Mutating a Minibinder Against a Neisseria Isomerase

The target is 5-carboxymethyl-2-hydroxymuconate isomerase from Neisseria: MPHLIVEYSNNLNLPAQPLLHTLHGVLLASGQFEEDHIKVRARRYDDYLTGGSAAEGFVHLTLFLLDGRSEAVKHALGQALCDAVRQALGNETGIQITVDTRDMVRTTYAKIKI

The starting binder is a helical protein of 67 residues: MKETEKEEAREQFEKQAKRVAKRPGYFERLFNAYLPVIIQFAEAHGVSLDEAKERFRRLAEEIRASQ

In silico complex, binder last:
């Protein structure tokens, strides 16, 4: 049920699959989700401006999770994800890293596993 | 409801402590990744974050010592 979407500019030294494995591990360590429910994915953008510049870059994460957690828990989730992206970027600069955590409504969420 | 939340928080707290016990170097490097479960435990049980952190570390050490 949690969905983590990574959107990033194509001017980064950021291999997607190793990052996705790291982010999956962060979500698992958080104790908030069953492992087989975690879905992570990445989308690279070839056309973008960051602060009006194509030379600067971005990494934006959107975490969708079922509602009911405190703001403190969600803030800690977002910080952990942000830190993991920062570590993956090493010494690269000129990059804005942001994380948005969004509640999904439990009573209308639908899932089928086949 | 409140008792169910306490039980769930404790279960996840212990599960993650067991995971840390298997890979202790991992905890020190990625402590922030475990903060959500520690905070959730603190909230559900009415204890401070510092106390919950200490209890988490101690539980992981106890599990490791029993292996």
């Amino acid at each position: 049920m949690p969905h983590l979407i990574v959107e990033y500019s194509n001017n980064l030294n950021l291999p997607a699959q190793p990052l996705l494995h790291t982010l999956h591990g962060v979500l698992l360590a958080s104790g908030q989700f069953e492992e087989d429910h975690i879905k992570v994915r990445a989308r690279r953008y070839d056309d973008y401006l960051t602060g009006g510049s194509a030379a600067e870059g971005f990494v934006h994460l959107t975490l969708f999770l079922l509602d009911g957690r405190s703001e403190a828990v969600k803030h800690a989730l977002g910080q952990a994800l942000c830190d993991a992206v920062r570590q993956a970027l090493g010494n690269e600069t000129g990059i804005q890293i942001t994380v948005d955590t969004r509640d999904m409504v439990r009573t209308t969420y639908a899932k089928i596993k086949i | 409801m409140k008792e169910t939340e306490k039980e769930e928080a404790r279960e996840q707290f212990e599960k993650q402590a067991k995971r840390v016990a298997k890979r202790p170097g991992y905890f020190e490097r990625l402590f922030n990744a475990y903060l959500p479960v520690i905070i959730q435990f603190a909230e559900a049980h009415g204890v401070s974050l510092d106390e919950a952190k200490e209890r988490f570390r101690r539980l992981a050490e106890e599990i490791r010592a029993s292996q």

The site comprises helical target residues around Val26 to Ser30 and Ala72 to Asp83, plus loop residues Gly31, Gln32 and Ser70. The binder's second helix lies across it. Binder Ala33 and Val37 form backbone hydrogen bonds with target Ser30, binder Pro36 and Ile39 supply nonpolar packing, and binder Asn32, Gln40 and Glu43 hydrogen-bond to target Asp83, Gln32 and Ser70, respectively. From the binder's first helix, Gln16 and Arg19 rest against target Gly31 and Leu28.

All structures and binding effects here are computed rather than measured, and may be mistaken. Each mutation is made in the best binder so far, called the working design.

Relative to the starting design, Gln12Asn is predicted to leave the association essentially unaltered. Either amide only grazes target Gly31, and the binder keeps Gln12.

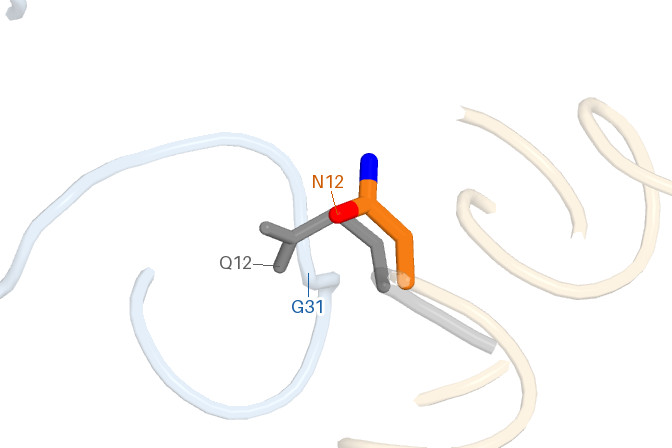
Gln12Asn is shown near target Gly31, with the old side chain gray, the new one orange and the target blue. Throughout, dashed lines are the polar contacts of just the one model drawn; the text counts only contacts that most of the models share.

The model suggests that Lys15Arg + Tyr34Phe raises affinity. Binder Lys15 has no lasting contact, whereas Arg15 forms a salt bridge with target Glu34. Binder Phe34 rests on target Ala29 as the tyrosine does, so the hydroxyl appears dispensable. Binder Gln16 also gains hydrogen bonds to the target backbone at Leu28 and Ala29. Neither mutation can be credited alone, and both enter the working design.

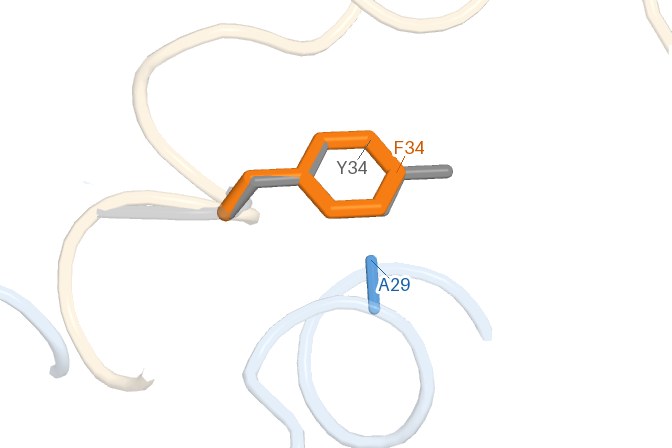
Tyr34Phe is shown beside target Ala29.

The Val47Ile variant's predicted binding parallels that of the working design. Neither side chain engages the target from this binder loop, and the valine stays.

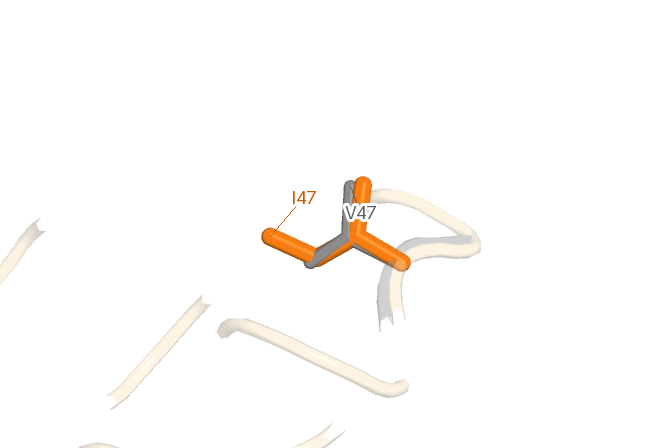
Val47Ile is shown with no target residue close enough to draw.

Relative to the working design, which now contains Arg15 and Phe34, Gln12Asn is predicted to strengthen the association. The shorter amide still grazes target Gly31 but no longer brushes Glu34. Binder Arg15 trades its salt bridge for a hydrogen bond to the target's Gly31 backbone. Since the same mutation was neutral earlier, its benefit may depend on this neighboring arginine. Asn12 is carried forward.

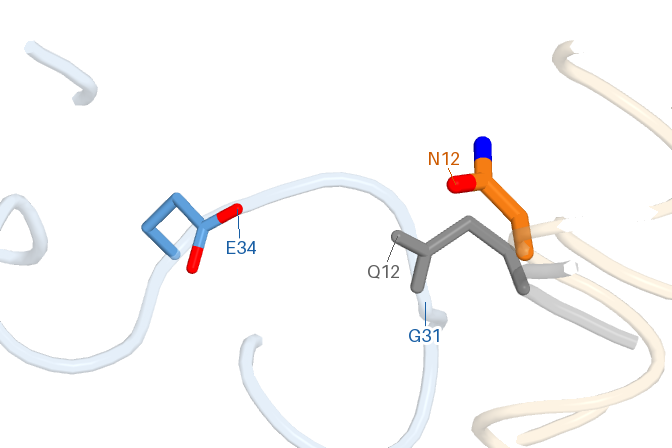
Gln12Asn is shown with target Gly31 and Glu34.

The model suggests that Val37Ala + Glu61Arg leaves affinity far lower. Binder Ala37 keeps the backbone bond to target Ser30 but loses the valine's packing against Gly31, and binder Arg15 and Gln16 lose their hydrogen bonds. Binder position 61 has no steady contact either way, so the smaller residue at 37 is the likelier cause.

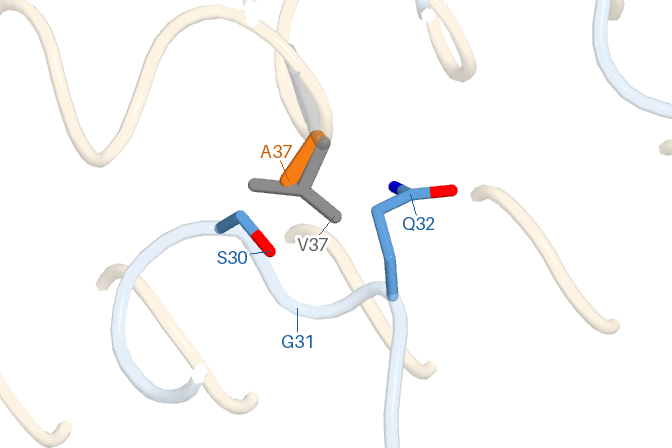
Val37Ala is shown with target Ser30, Gly31 and Gln32.

The Arg19Tyr variant's predicted binding falls short of the working design's. Arginine lies against target Leu28, while tyrosine finds no stable contact. A long, flexible chain probably follows this surface better than a rigid ring.

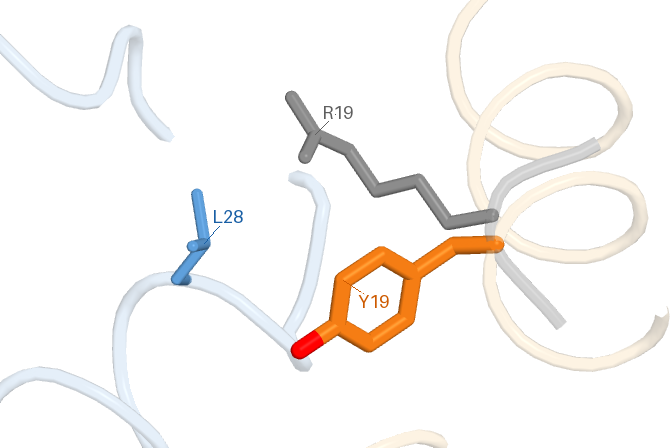
Arg19Tyr is shown near target Leu28.

Relative to the working design, Tyr26Phe + Ala33Asp greatly weakens the predicted association. Binder Asp33 gives up the alanine's packing against target Val26 and its backbone bond to Ser30, while binder Phe26 loses a faint contact with target Ala29. A carboxylate is plausibly costly against this nonpolar patch, although the pair does not isolate that effect.

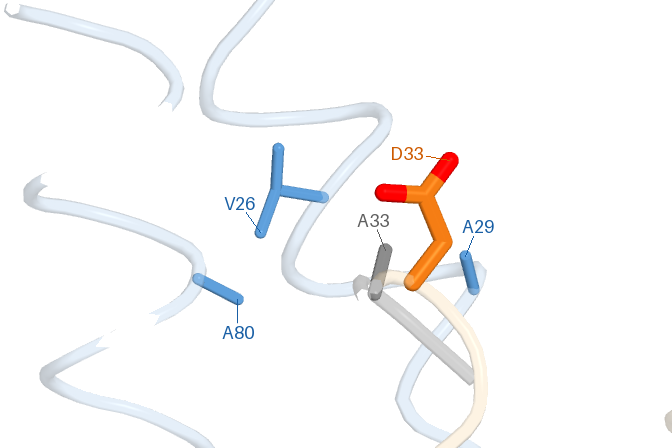
Ala33Asp is shown with target Val26, Ala29 and Ala80.

The model suggests that Pro36Leu leaves affinity much lower. The proline nestles among target Ser30, Gln32, Ala76 and Leu77, bridging the two sides of the site. The leucine variant cannot be placed reliably on the target, so a need for proline's compact ring remains an inference.

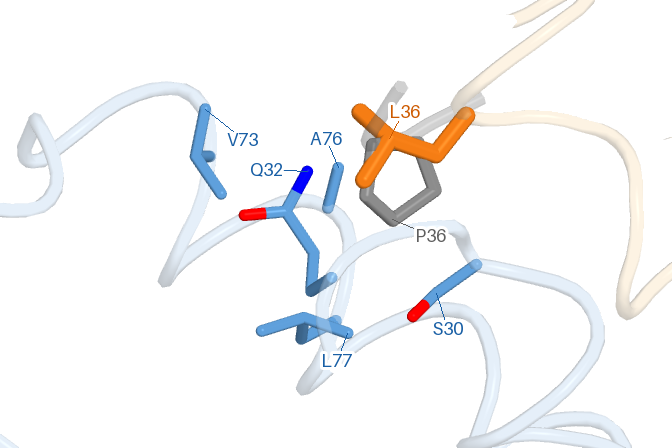
Pro36Leu is shown among target Ser30, Gln32, Val73, Ala76 and Leu77.

The Gln16Ala + Ser48Thr design underperforms the working design in predicted binding. Binder Gln16 hydrogen-bonds to the backbone of target Leu28 and Ala29 and leans on Gly31, whereas alanine, with no amide, merely brushes Ala29. Binder position 48 stays out of the interface, which points toward the lost glutamine.

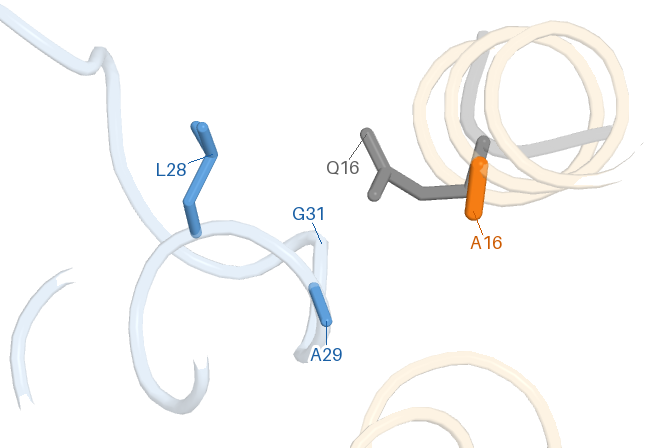
Gln16Ala is shown with target Leu28, Ala29 and Gly31.

Relative to the working design, Gln16Ala + Leu35Met is expected to weaken the association greatly. Here binder Ala16 has no persistent contact, while Met35, like the leucine, only skims target Ala76. The contacts do not clearly explain why this pair costs more than the previous one.

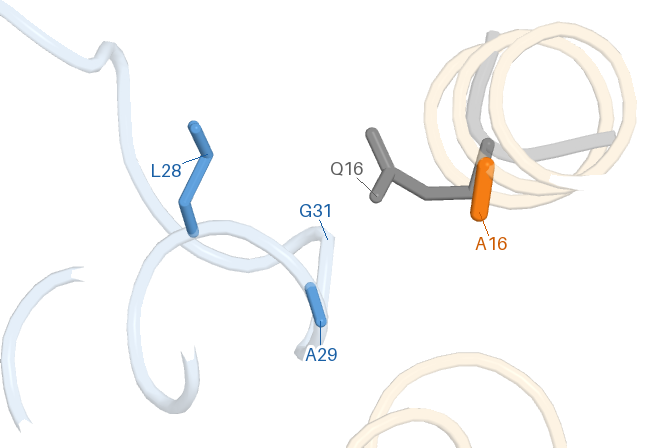
Gln16Ala is shown beside target Leu28, Ala29 and Gly31.

The model suggests that Gln16Ser alone leaves affinity far lower. Serine only grazes target Ala29, Ser30 and Gly31, and binder Arg15 loses its hydrogen bond, as in the Ala16 designs. Polarity alone seems insufficient without glutamine's reach to the target backbone.

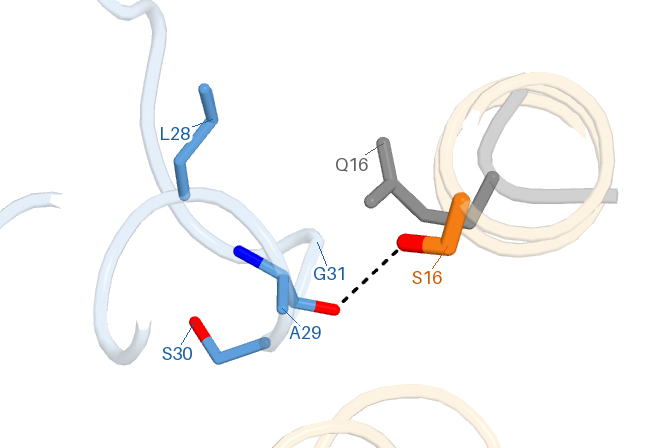
Gln16Ser is shown with target Leu28, Ala29, Ser30 and Gly31.

The Tyr26Gln + Ala33Val variant's computed binding falls far below the working design's. Binder Val33 touches target Val26 and Ala29 but lacks the backbone bond to Ser30, and binder Gln26 loses the tyrosine's faint contact. The branched valine may hold the helix away from the target, though either mutation could contribute.

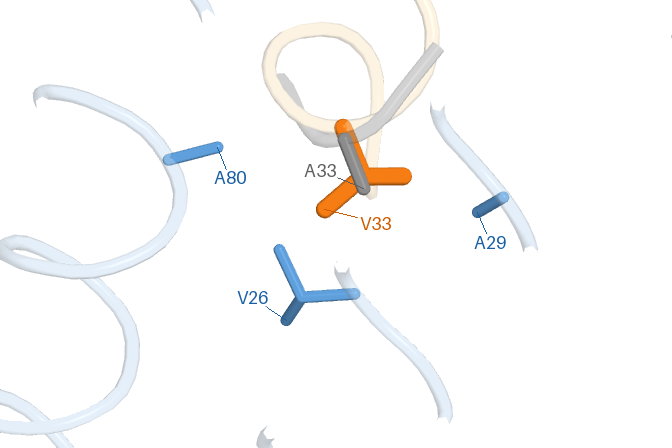
Ala33Val is shown with target Val26, Ala29 and Ala80.

Relative to the working design, Arg19Met + Gln40Ile sharply weakens the modelled association. Methionine retains contact with target Leu28 and adds Ala29. Isoleucine replaces the hydrogen bond to target Gln32 with packing against Val73, and binder Arg15 and Glu43 also lose their hydrogen bonds. The added nonpolar contact apparently cannot repay these losses.

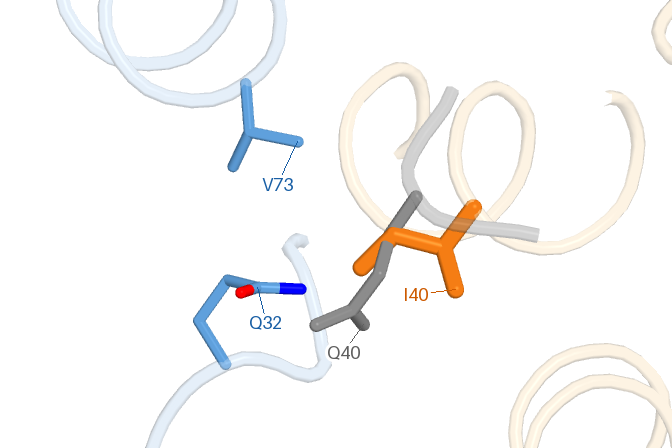
Gln40Ile is shown with target Gln32 and Val73.

The model suggests that Arg19Gln + Tyr26Phe leaves affinity much lower. The arginine's packing against target Leu28 and the tyrosine's light touch on target Ala29 disappear. This fits the result for Arg19Tyr, but the share due to Tyr26Phe is unknown.

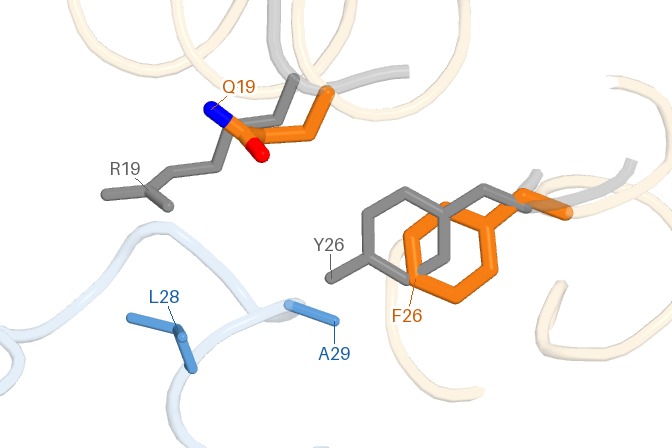
Arg19Gln + Tyr26Phe is shown with target Leu28 and Ala29.

The Ala33Met variant's predicted binding trails the working design's by a wide margin. Methionine preserves the packing against target Val26 and the backbone bond to Ser30, and adds contact with Ala29, so the contacts alone do not explain the loss. Crowding is plausible, since aspartate and valine are also larger than alanine and appear in designs that fare poorly.

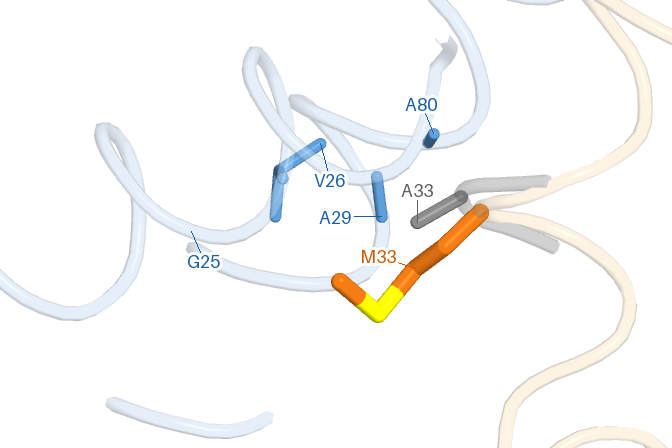
Ala33Met is shown with target Gly25, Val26, Ala29 and Ala80.

Relative to the working design, Ile39His + Glu43Arg is predicted to weaken the association greatly. Isoleucine covers target Ala72 and Val73, whereas the more polar histidine meets Ala76 instead. Arginine lies against target Ser70 without the glutamate's hydrogen bond. Either change could account for the result.

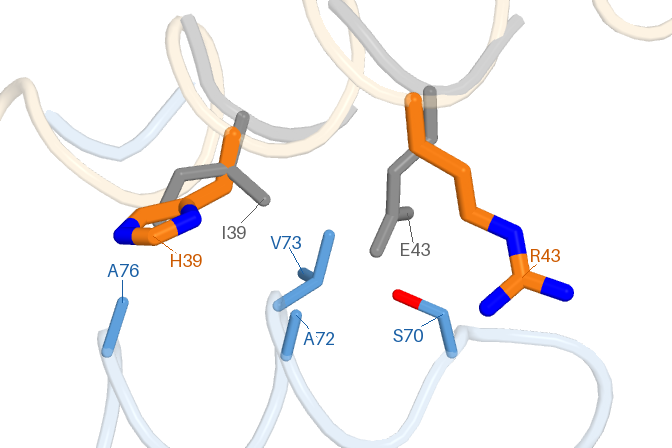
Ile39His + Glu43Arg is shown with target Ser70, Ala72, Val73 and Ala76.

The model suggests that Val37Phe leaves affinity far lower. Phenylalanine keeps the valine's contacts and adds packing against target Ser30, but binder Arg15 and Gln16 lose their bonds to target Gly31 and Leu28, respectively. The Ala37 design disturbs the same neighbors, suggesting that an intermediate size seats the binder best.

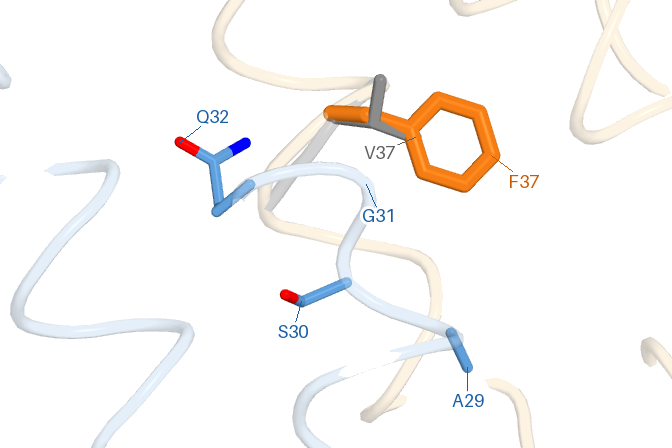
Val37Phe is shown with target Ala29, Ser30, Gly31 and Gln32.

The Gln40Asp variant greatly underperforms the working design in predicted binding. Aspartate still hydrogen-bonds to target Gln32, but binder Arg15 and Val37 lose their hold on target Gly31, as in the Ile40 design. A shorter side chain may shift the binder against this loop, and the new charge may add a penalty.

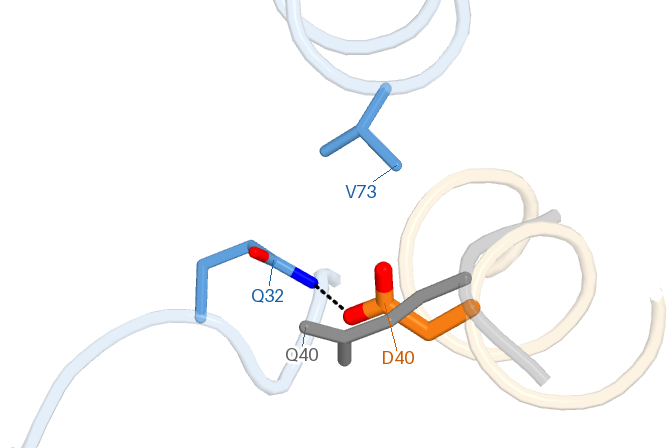
Gln40Asp is shown with target Gln32 and Val73.

The best design overall carries Gln12Asn + Lys15Arg + Tyr34Phe. It is predicted to bind far better than the starting design, with a confidently modelled interface. Its sequence is: MKETEKEEARENFERQAKRVAKRPGYFERLFNAFLPVIIQFAEAHGVSLDEAKERFRRLAEEIRASQ

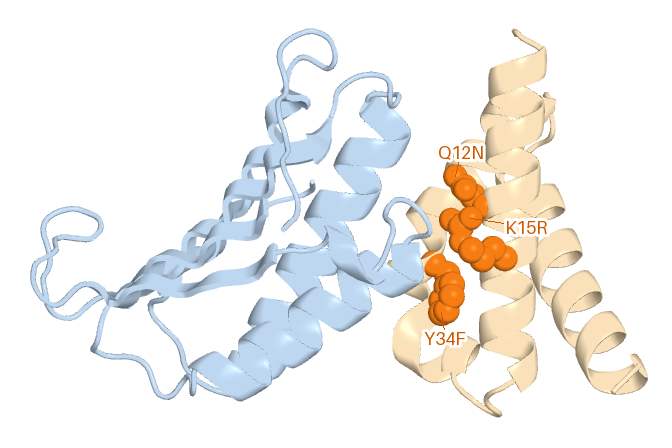
The final complex is shown with the target pale blue, the binder pale orange and the side chains that differ from the start as orange spheres.

Against this target, the predictions favor a binder helix that approaches closely enough to bond backbone to backbone with target Ser30. On the binder, that means a tiny Ala33, a compact Pro36 and a medium, nonpolar Val37, with phenylalanine sufficient at 34. Farther along, they favor a long, neutral amide at 40 facing target Gln32. Paired mutations also support an aliphatic residue at 39 over target Ala72 and Val73, and a hydrogen-bond acceptor at 43 for target Ser70.

From the binder's first helix, the predictions favor long side chains: Gln16 and Arg15, accompanied by the shorter Asn12, bonding to the target backbone between Leu28 and Gly31, and Arg19 lying against target Leu28. They disfavor added bulk at binder positions 33, 36 and 37, shorter side chains at 16 and 40, and tyrosine at 19. Extra contact is a poor guide on this surface when it disturbs the close fit or the surrounding hydrogen bonds.